User: The target is the bacterial carbon storage regulator.

Target sequence: MQNTDKIKVVTESGQSLEVLVTSISAEAIWVLIGEGPHSSKCKLEPTRNGLAYAGSIMGREIIYQRSVKNVREELAQKGQGGASHRWKR

Starting nanobody, numbered sequentially: QVQLQESGGGLVQAGGSLRLSCAASGSISGIFFMGWYRQAPGKEREFVAGINSDGSPKYADSVKGRFTISRDNDTVYLQMNSLKPEDTAVYYCAALQIGSSRHSVPYMYWGQGTQVTVSS

Backbone model:
Amino acid sequence: MQNTDKIKVVTESGQSLEVLVTSISAEAIWVLIGEGPHSSKCKLEPTRNGLAYAGSIMGREIIYQRSVKNVREELAQKGQGGASHRWKR
Amino acid sequence: QVQLQESGGGLVQAGGSLRLSCAASGSISGIFFMGWYRQAPGKEREFVAGINSDGSPKYADSVKGRFTISRDNDTVYLQMNSLKPEDTAVYYCAALQIGSSRHSVPYMYWGQGTQVTVSS
Repeated sequence: MQNTDKIKVVTESGQSLEVLVTSISAEAIWVLIGEGPHSSKCKLEPTRNGLAYAGSIMGREIIYQRSVKNVREELAQKGQGGASHRWKR
Repeated sequence: QVQLQESGGGLVQAGGSLRLSCAASGSISGIFFMGWYRQAPGKEREFVAGINSDGSPKYADSVKGRFTISRDNDTVYLQMNSLKPEDTAVYYCAALQIGSSRHSVPYMYWGQGTQVTVSS
């Protein structure tokens, strides 16, 4: 559960950043870059081919390497088994 | 922690120029990106210009060709030429600091802001 609240995004230079997911849908993933008072909100949107989500920080592209299809499948599973995450399947 | 201090704002006529400075101090190791955002009244803070550790600049489309970002060690400058009334905003220096852990948790720092007012 806690690990599903954080994701890894990659910068153009290959730097891996751990960011907090604040909301997720197939159309947009919102993340918080940083922590507490040292944070900034960022929107990740599907790439044109649907294989990733992209956003930017300080003008630099950041990429979440997860397809729209996979996100939709996970959301559907959570919707059907939302209580299962609480019940431990 | 990191402190960012902006300077160089003020009142200027349309078509004029200003040069902003931002000095970083404190625990500044690991600062990866530095740059500028701005916020006009009633609007969201928007990216203006940024520069990474290798000196590579990036600009918002609205300022390309008019603004130039540069970096000298821990100080970043924004040269603003051909200023328009639409550039009126509080300009904030920003820095992204990345930790040394295997999965870096970034820290975003902001300055207090400096007012730029462009009169018509």

All structures and binding effects here are computed rather than measured, and may be mistaken.

In the first trial, what do Leu96Asn and Ser104Asn do in the nanobody's CDR3?

Advisor: Predicted binding is much weaker, and no reliable pose emerges. Originally, Leu96 grazes target Ile33, Ile57 and Met58, while Ser104 forms a backbone hydrogen bond with target Glu18. Polar asparagine may suit those greasy neighbors of position 96 poorly, but the swaps aren't tested separately.

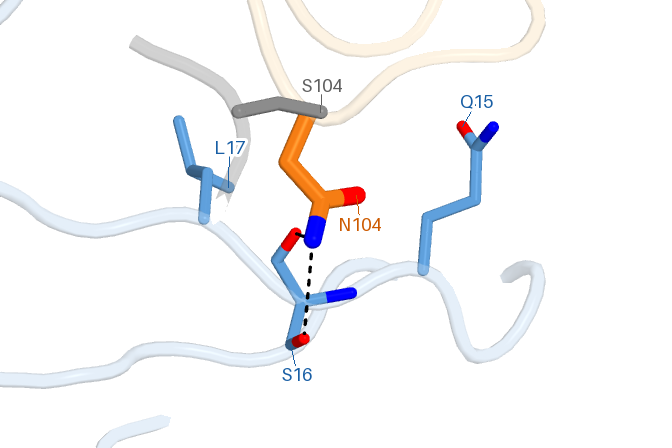
Ser104Asn is shown near target Gln15, Ser16 and Leu17, with the old side chain gray, the new one orange and target residues blue. In every panel, a dashed line is a polar contact in that particular model; some don't hold up in repeat predictions, and the text doesn't count them.

User: What about Lys58Thr in CDR2, with Ser104Ala?

Advisor: The predicted effect is neutral. Threonine still touches target Gly59 and replaces lysine's like-charge encounter with target Arg60 with a hydrogen bond. However, Ala104 loses the backbone bond to target Glu18, and binder Tyr107 leaves target His38. Gains and losses may cancel, and the start remains the working design.

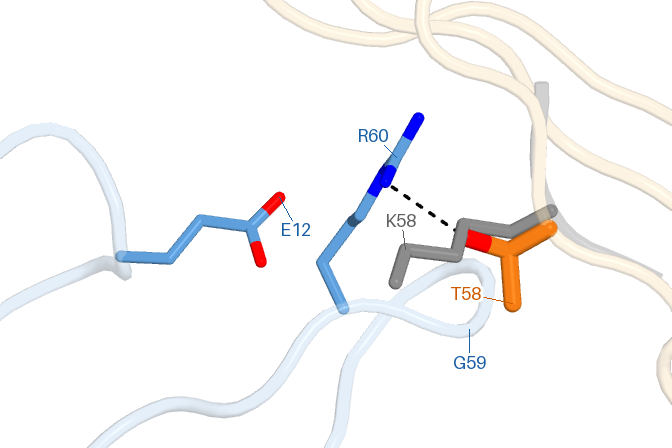
Lys58Thr is shown with target Glu12, Gly59 and Arg60.

User: And Tyr107His with Tyr109Gln, both in CDR3?

Advisor: The calculation disfavors the pair. Both tyrosines rest against target His38, whereas neither replacement keeps a steady contact, and binder Met108 loses its backbone-to-backbone bond with that histidine. Smaller, more polar side chains probably cover its ring less well.

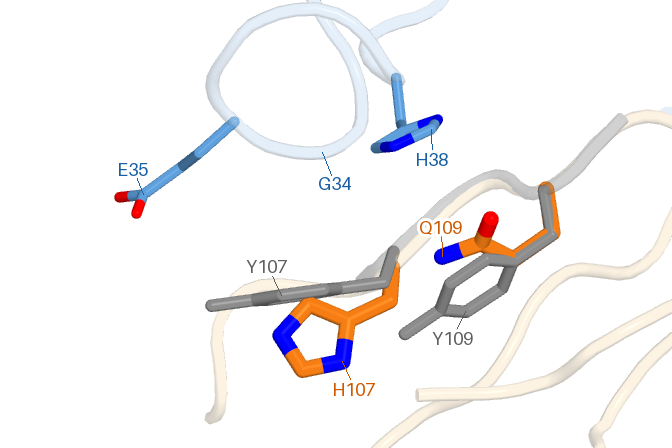
Tyr107His and Tyr109Gln are shown with target Gly34, Glu35 and His38.

User: How does Leu96Ile fare alone?

Advisor: Predicted binding is essentially unchanged. Isoleucine sits more firmly against target Ile57 and Met58 than leucine does. Either hydrophobic shape seems acceptable, and the working design keeps leucine.

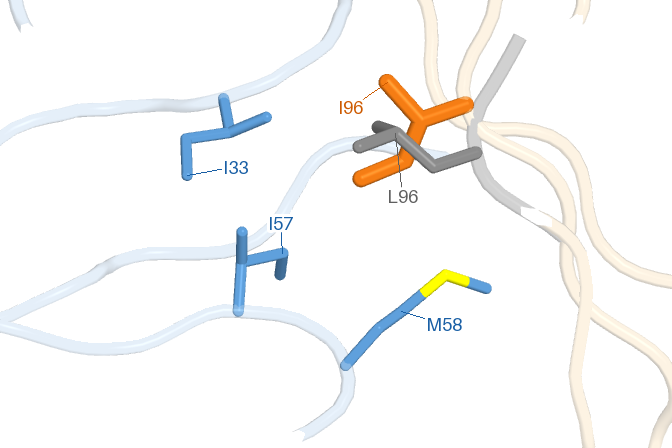
Leu96Ile is shown with target Ile33, Ile57 and Met58.

User: What happens with Met34Arg in CDR1 and Gly50Glu in CDR2?

Advisor: The predicted effect is strongly negative, leaving no trustworthy pose. Both original residues lightly touch target Met58, and Gly50 also brushes target Arg60. Glutamate might not fit where glycine had no side chain, though the pairing leaves the cause open.

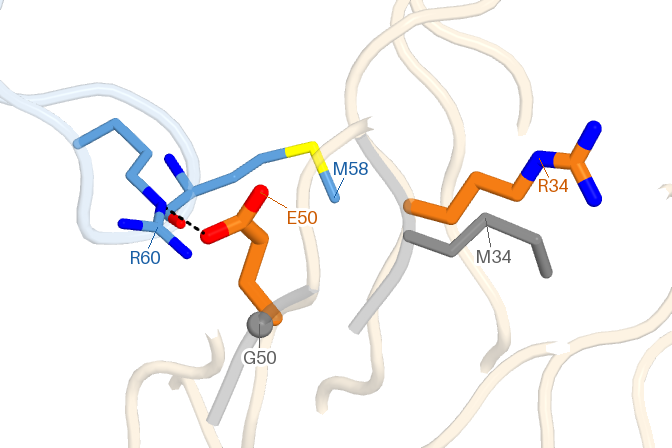
Gly50Glu and Met34Arg are shown with target Met58 and Arg60.

User: How about Gly35Tyr in CDR1, with Gly50Thr and Leu96Ser?

Advisor: This set is heavily disfavored by the calculation, which cannot settle on a pose. All three binder positions border target Met58. Enlarging the glycines could crowd it, while serine removes hydrophobic surface beside it.

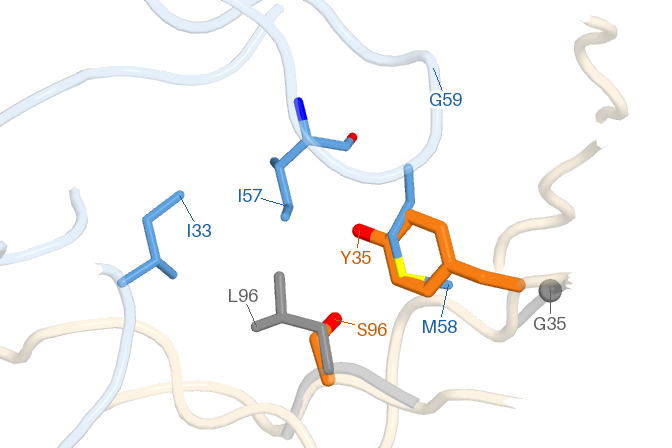
Leu96Ser and Gly35Tyr, overlaid on the earlier design's pose, are shown with target Ile33, Ile57, Met58 and Gly59.

User: What does Pro106Ala do in CDR3?

Advisor: It makes no real difference to predicted binding and isn't kept. Proline leans on target Ile33 and forms a backbone bond with target Gly34, while alanine only skims target Leu17. The contacts don't explain why that loss is tolerated.

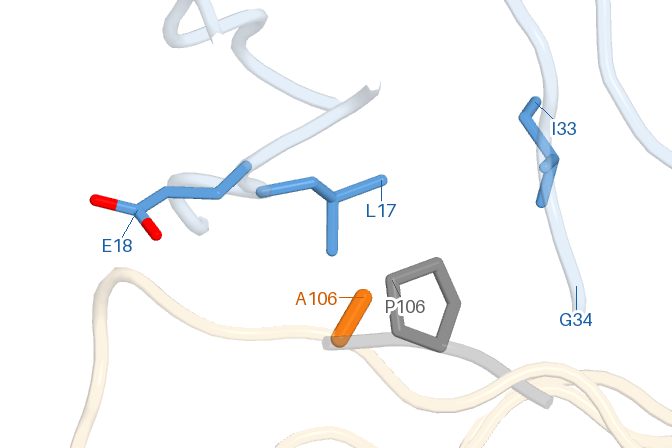
Pro106Ala is shown with target Leu17, Glu18, Ile33 and Gly34.

User: And Phe32Ser and Gly35Ile in CDR1, plus Ile51Leu in CDR2?

Advisor: Predicted binding is far weaker, with no dependable pose. The original contacts are all light: Phe32 with target Ser13 and Gln15, Gly35 with target Met58, and Ile51 with target Arg60. Bulk at binder position 35 is again a suspect, though not isolated.

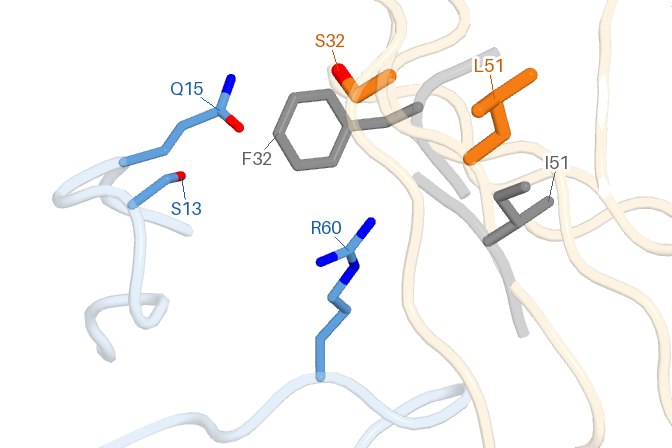
Phe32Ser and Ile51Leu are shown with target Ser13, Gln15 and Arg60.

User: What about Gly35Arg by itself?

Advisor: The predicted effect is sharply negative, and the pose becomes uncertain. Here a single swap is responsible. Glycine probably leaves room for target Met58 that a long, charged side chain takes away.

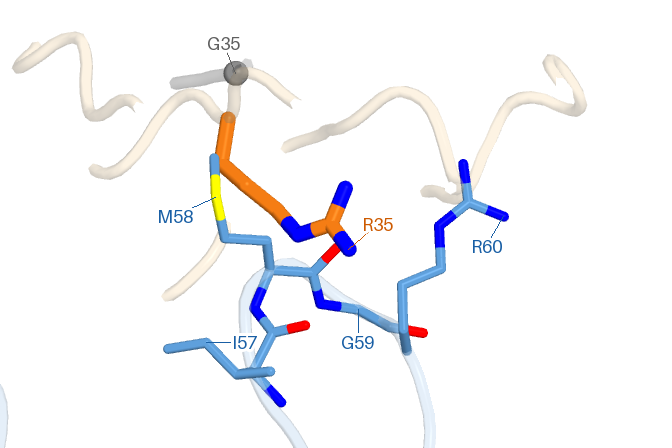
Gly35Arg, overlaid on the earlier design's pose, is shown with target Ile57, Met58, Gly59 and Arg60.

User: How does Phe33Glu in CDR1 fare?

Advisor: Predicted binding is stronger, and this becomes the working design. Like phenylalanine, glutamate lies against target Met58 and Arg60, but its negative charge adds a salt bridge to the arginine, which likely explains the gain.

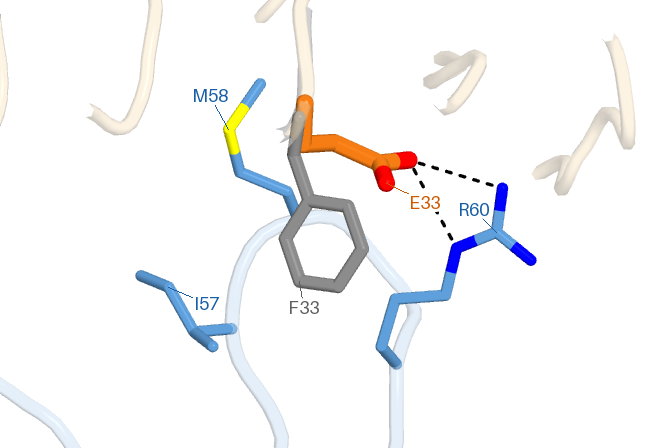
Phe33Glu is shown with target Ile57, Met58 and Arg60.

User: What do Met34Arg, Ser104Asn and Tyr107Leu do together?

Advisor: The calculation favors them, and all three join the working design. Arg34, like methionine, only grazes target Met58. Ser104 by now just brushes target Glu18, whereas asparagine hydrogen-bonds to the backbone of target Ser16. Leu107 gives up tyrosine's hydrogen bond and packing with target Glu35 but stays against target His38, and binder Ala94 gains contact with target Met58.

No single swap earns the credit. Still, the tolerance of Arg34 and Asn104 here points toward their earlier partners, Gly50Glu and Leu96Asn, as the likelier problems in those trials.

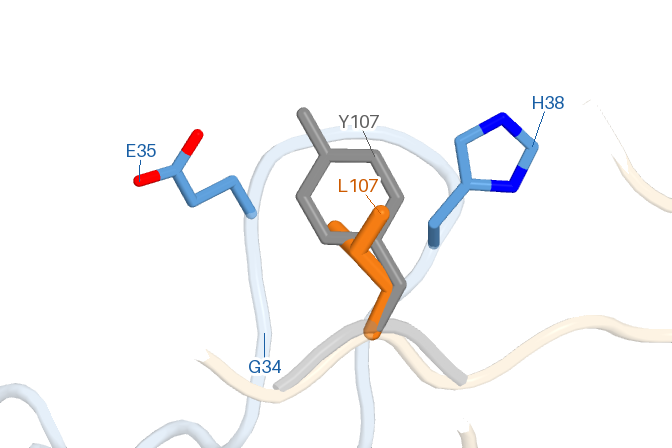
Tyr107Leu is shown with target Gly34, Glu35 and His38.

User: And Glu33Tyr?

Advisor: The predicted effect is about neutral, so glutamate stays. Tyrosine loses the salt bridge but touches target Ile57 as well as Met58 and Arg60. Elsewhere, binder Val105 and Pro106 gain contacts, while Ala94 loses its contact and Asn104 its hydrogen bond. Broader packing may offset the missing charge.

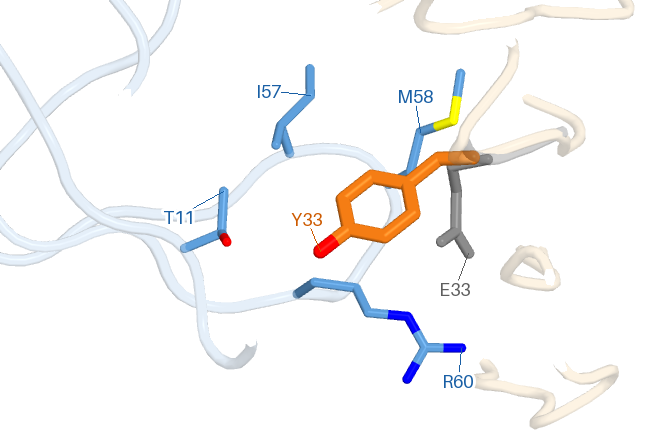
Glu33Tyr is shown with target Thr11, Ile57, Met58 and Arg60.

User: What about Arg34Met with Met108Leu in CDR3?

Advisor: Predicted binding is weaker. Binder position 34 stays marginal either way. Met108 bonds backbone to backbone with target His38 and Ser39 and nestles against target Ser39, Ser40, Ile57 and Met58, whereas leucine makes only glancing contacts. Binder Phe32 and Trp110 also lose contacts, though Asn104 gains a backbone bond to target Glu18. Branched leucine may lack methionine's flexible reach, but the reversion at 34 could contribute.

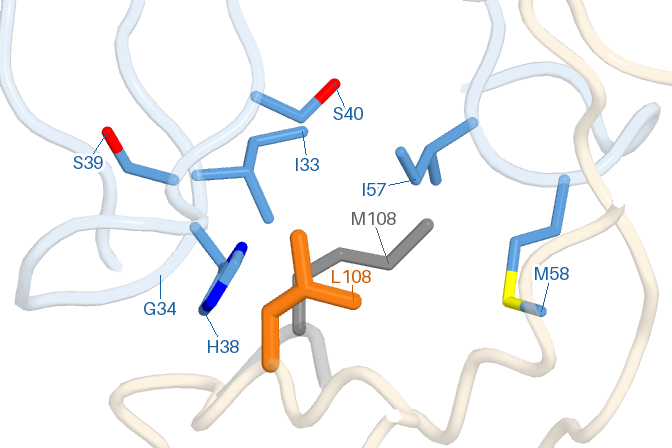
Met108Leu is shown with target Ile33, His38, Ser39, Ser40, Ile57 and Met58.

User: How do Phe32Leu and Gly35Asn fare?

Advisor: The pair is strongly disfavored by the calculation. Leu32 keeps phenylalanine's contact with target Gln15, and Asn35 presses against target Met58 and hydrogen-bonds to its backbone. Yet binder Glu33 loses contact with that methionine, and Met108 loses its backbone bond to target Ser39. Despite other new contacts, a side chain at 35 may push the interface out of alignment.

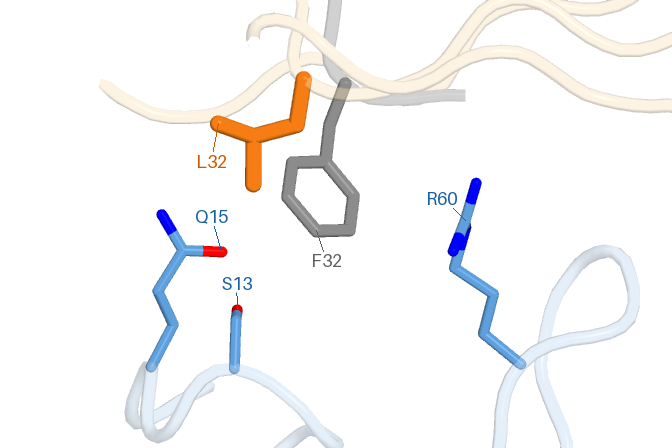
Phe32Leu is shown with target Ser13, Gln15 and Arg60.

User: What happens with His103Gly and Val105Ala in CDR3?

Advisor: The predicted effect is positive, and both enter the working design. His103 only skims target Ser16, and Val105 has no steady contact. After the swaps, Gly103 has none and Ala105 brushes target Glu18. Between them, binder Asn104 gains a backbone bond with Glu18, so smaller neighbors may help the loop settle against that target strand.

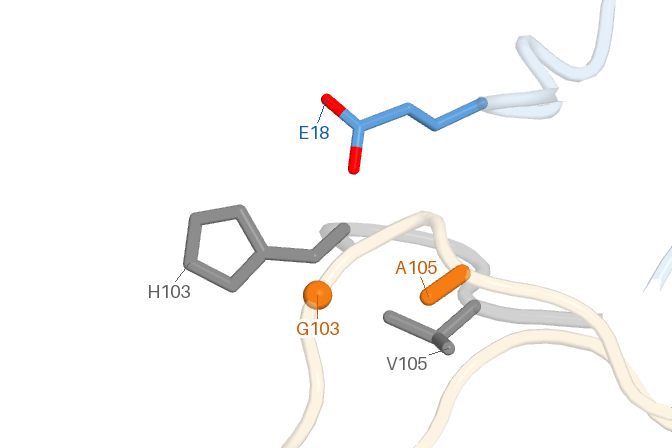
His103Gly and Val105Ala are shown with target Glu18.

User: And Lys58Asn, with Ala94Tyr and Met108Ser in CDR3?

Advisor: Predicted binding is much weaker, and no credible pose remains. Lys58 lies against target Arg60, while Ala94 and Met108 both touch target Met58. Tyrosine could crowd that methionine and serine could leave a gap beside it, but their effects can't be separated.

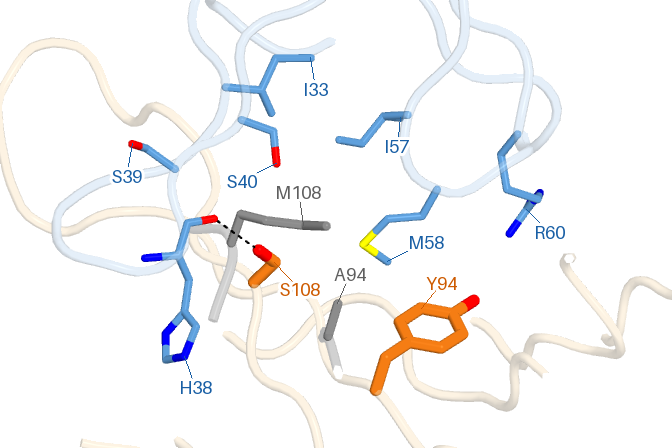
Met108Ser and Ala94Tyr are shown with target Ile33, His38, Ser39, Ser40, Ile57, Met58 and Arg60.

User: What about Glu33Arg with Met108Leu?

Advisor: The predicted effect is strongly negative. Arg33 hydrogen-bonds to the backbone of target Met58 but replaces the salt bridge with a positive charge beside target Arg60. Leu108 stays bonded to target His38 yet loses target Ile57 and Met58, and both it and binder Trp110 lose their bonds to target Ser39. Charge repulsion and poorer packing may both contribute.

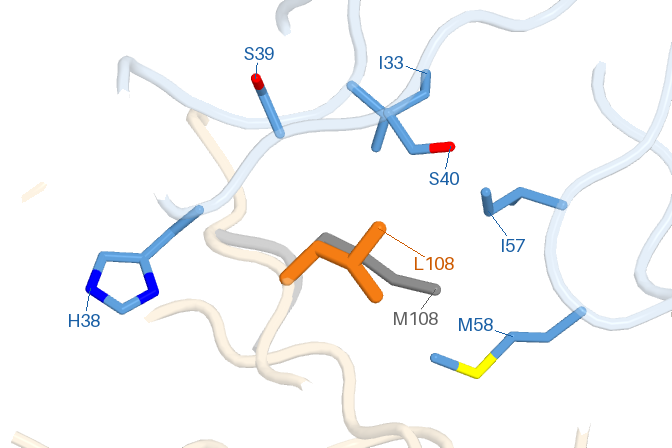
Met108Leu is shown with target Ile33, His38, Ser39, Ser40, Ile57 and Met58.

User: Which design is best overall, and what does this target want?

Advisor: The best carries Phe33Glu, Met34Arg, His103Gly, Ser104Asn, Val105Ala and Tyr107Leu. Its predicted binding is much stronger than the start's, with a confidently modelled interface.

Final sequence: QVQLQESGGGLVQAGGSLRLSCAASGSISGIFERGWYRQAPGKEREFVAGINSDGSPKYADSVKGRFTISRDNDTVYLQMNSLKPEDTAVYYCAALQIGSSRGNAPLMYWGQGTQVTVSS

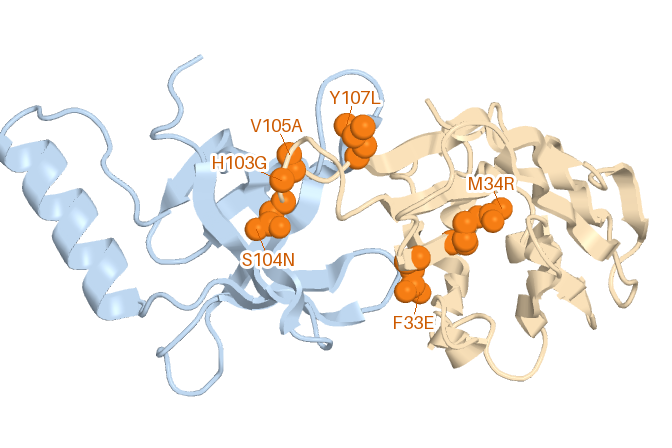
The final complex shows the target in pale blue and the binder in pale orange, with side chains that differ from the start as orange spheres.

The predictions favor enclosing target Met58 and Ile57 with binder Tyr37, Phe47, a small Ala94, leucine or isoleucine at 96, and methionine at 108. Beside target Arg60, they favor glutamate at binder position 33, with tyrosine comparable in the design where it is tried.

Along CDR3, they favor small residues flanking Asn104, which bonds to the backbone of target Glu18, and hydrophobic Ile98 and Pro106 against target Leu17, though alanine is tolerated at 106. Binder Arg102 pairs with target Glu35, leucine or tyrosine at 107 and tyrosine at 109 cover target His38, and Met108 and Trp110 bond to the backbone of target Ser39.

The clearest thing to avoid is replacing binder Gly35. On evidence from combined swaps, the predictions also favor keeping Gly50 and Met108 and avoiding polar residues at 96, bulk at 94 and positive charge at 33.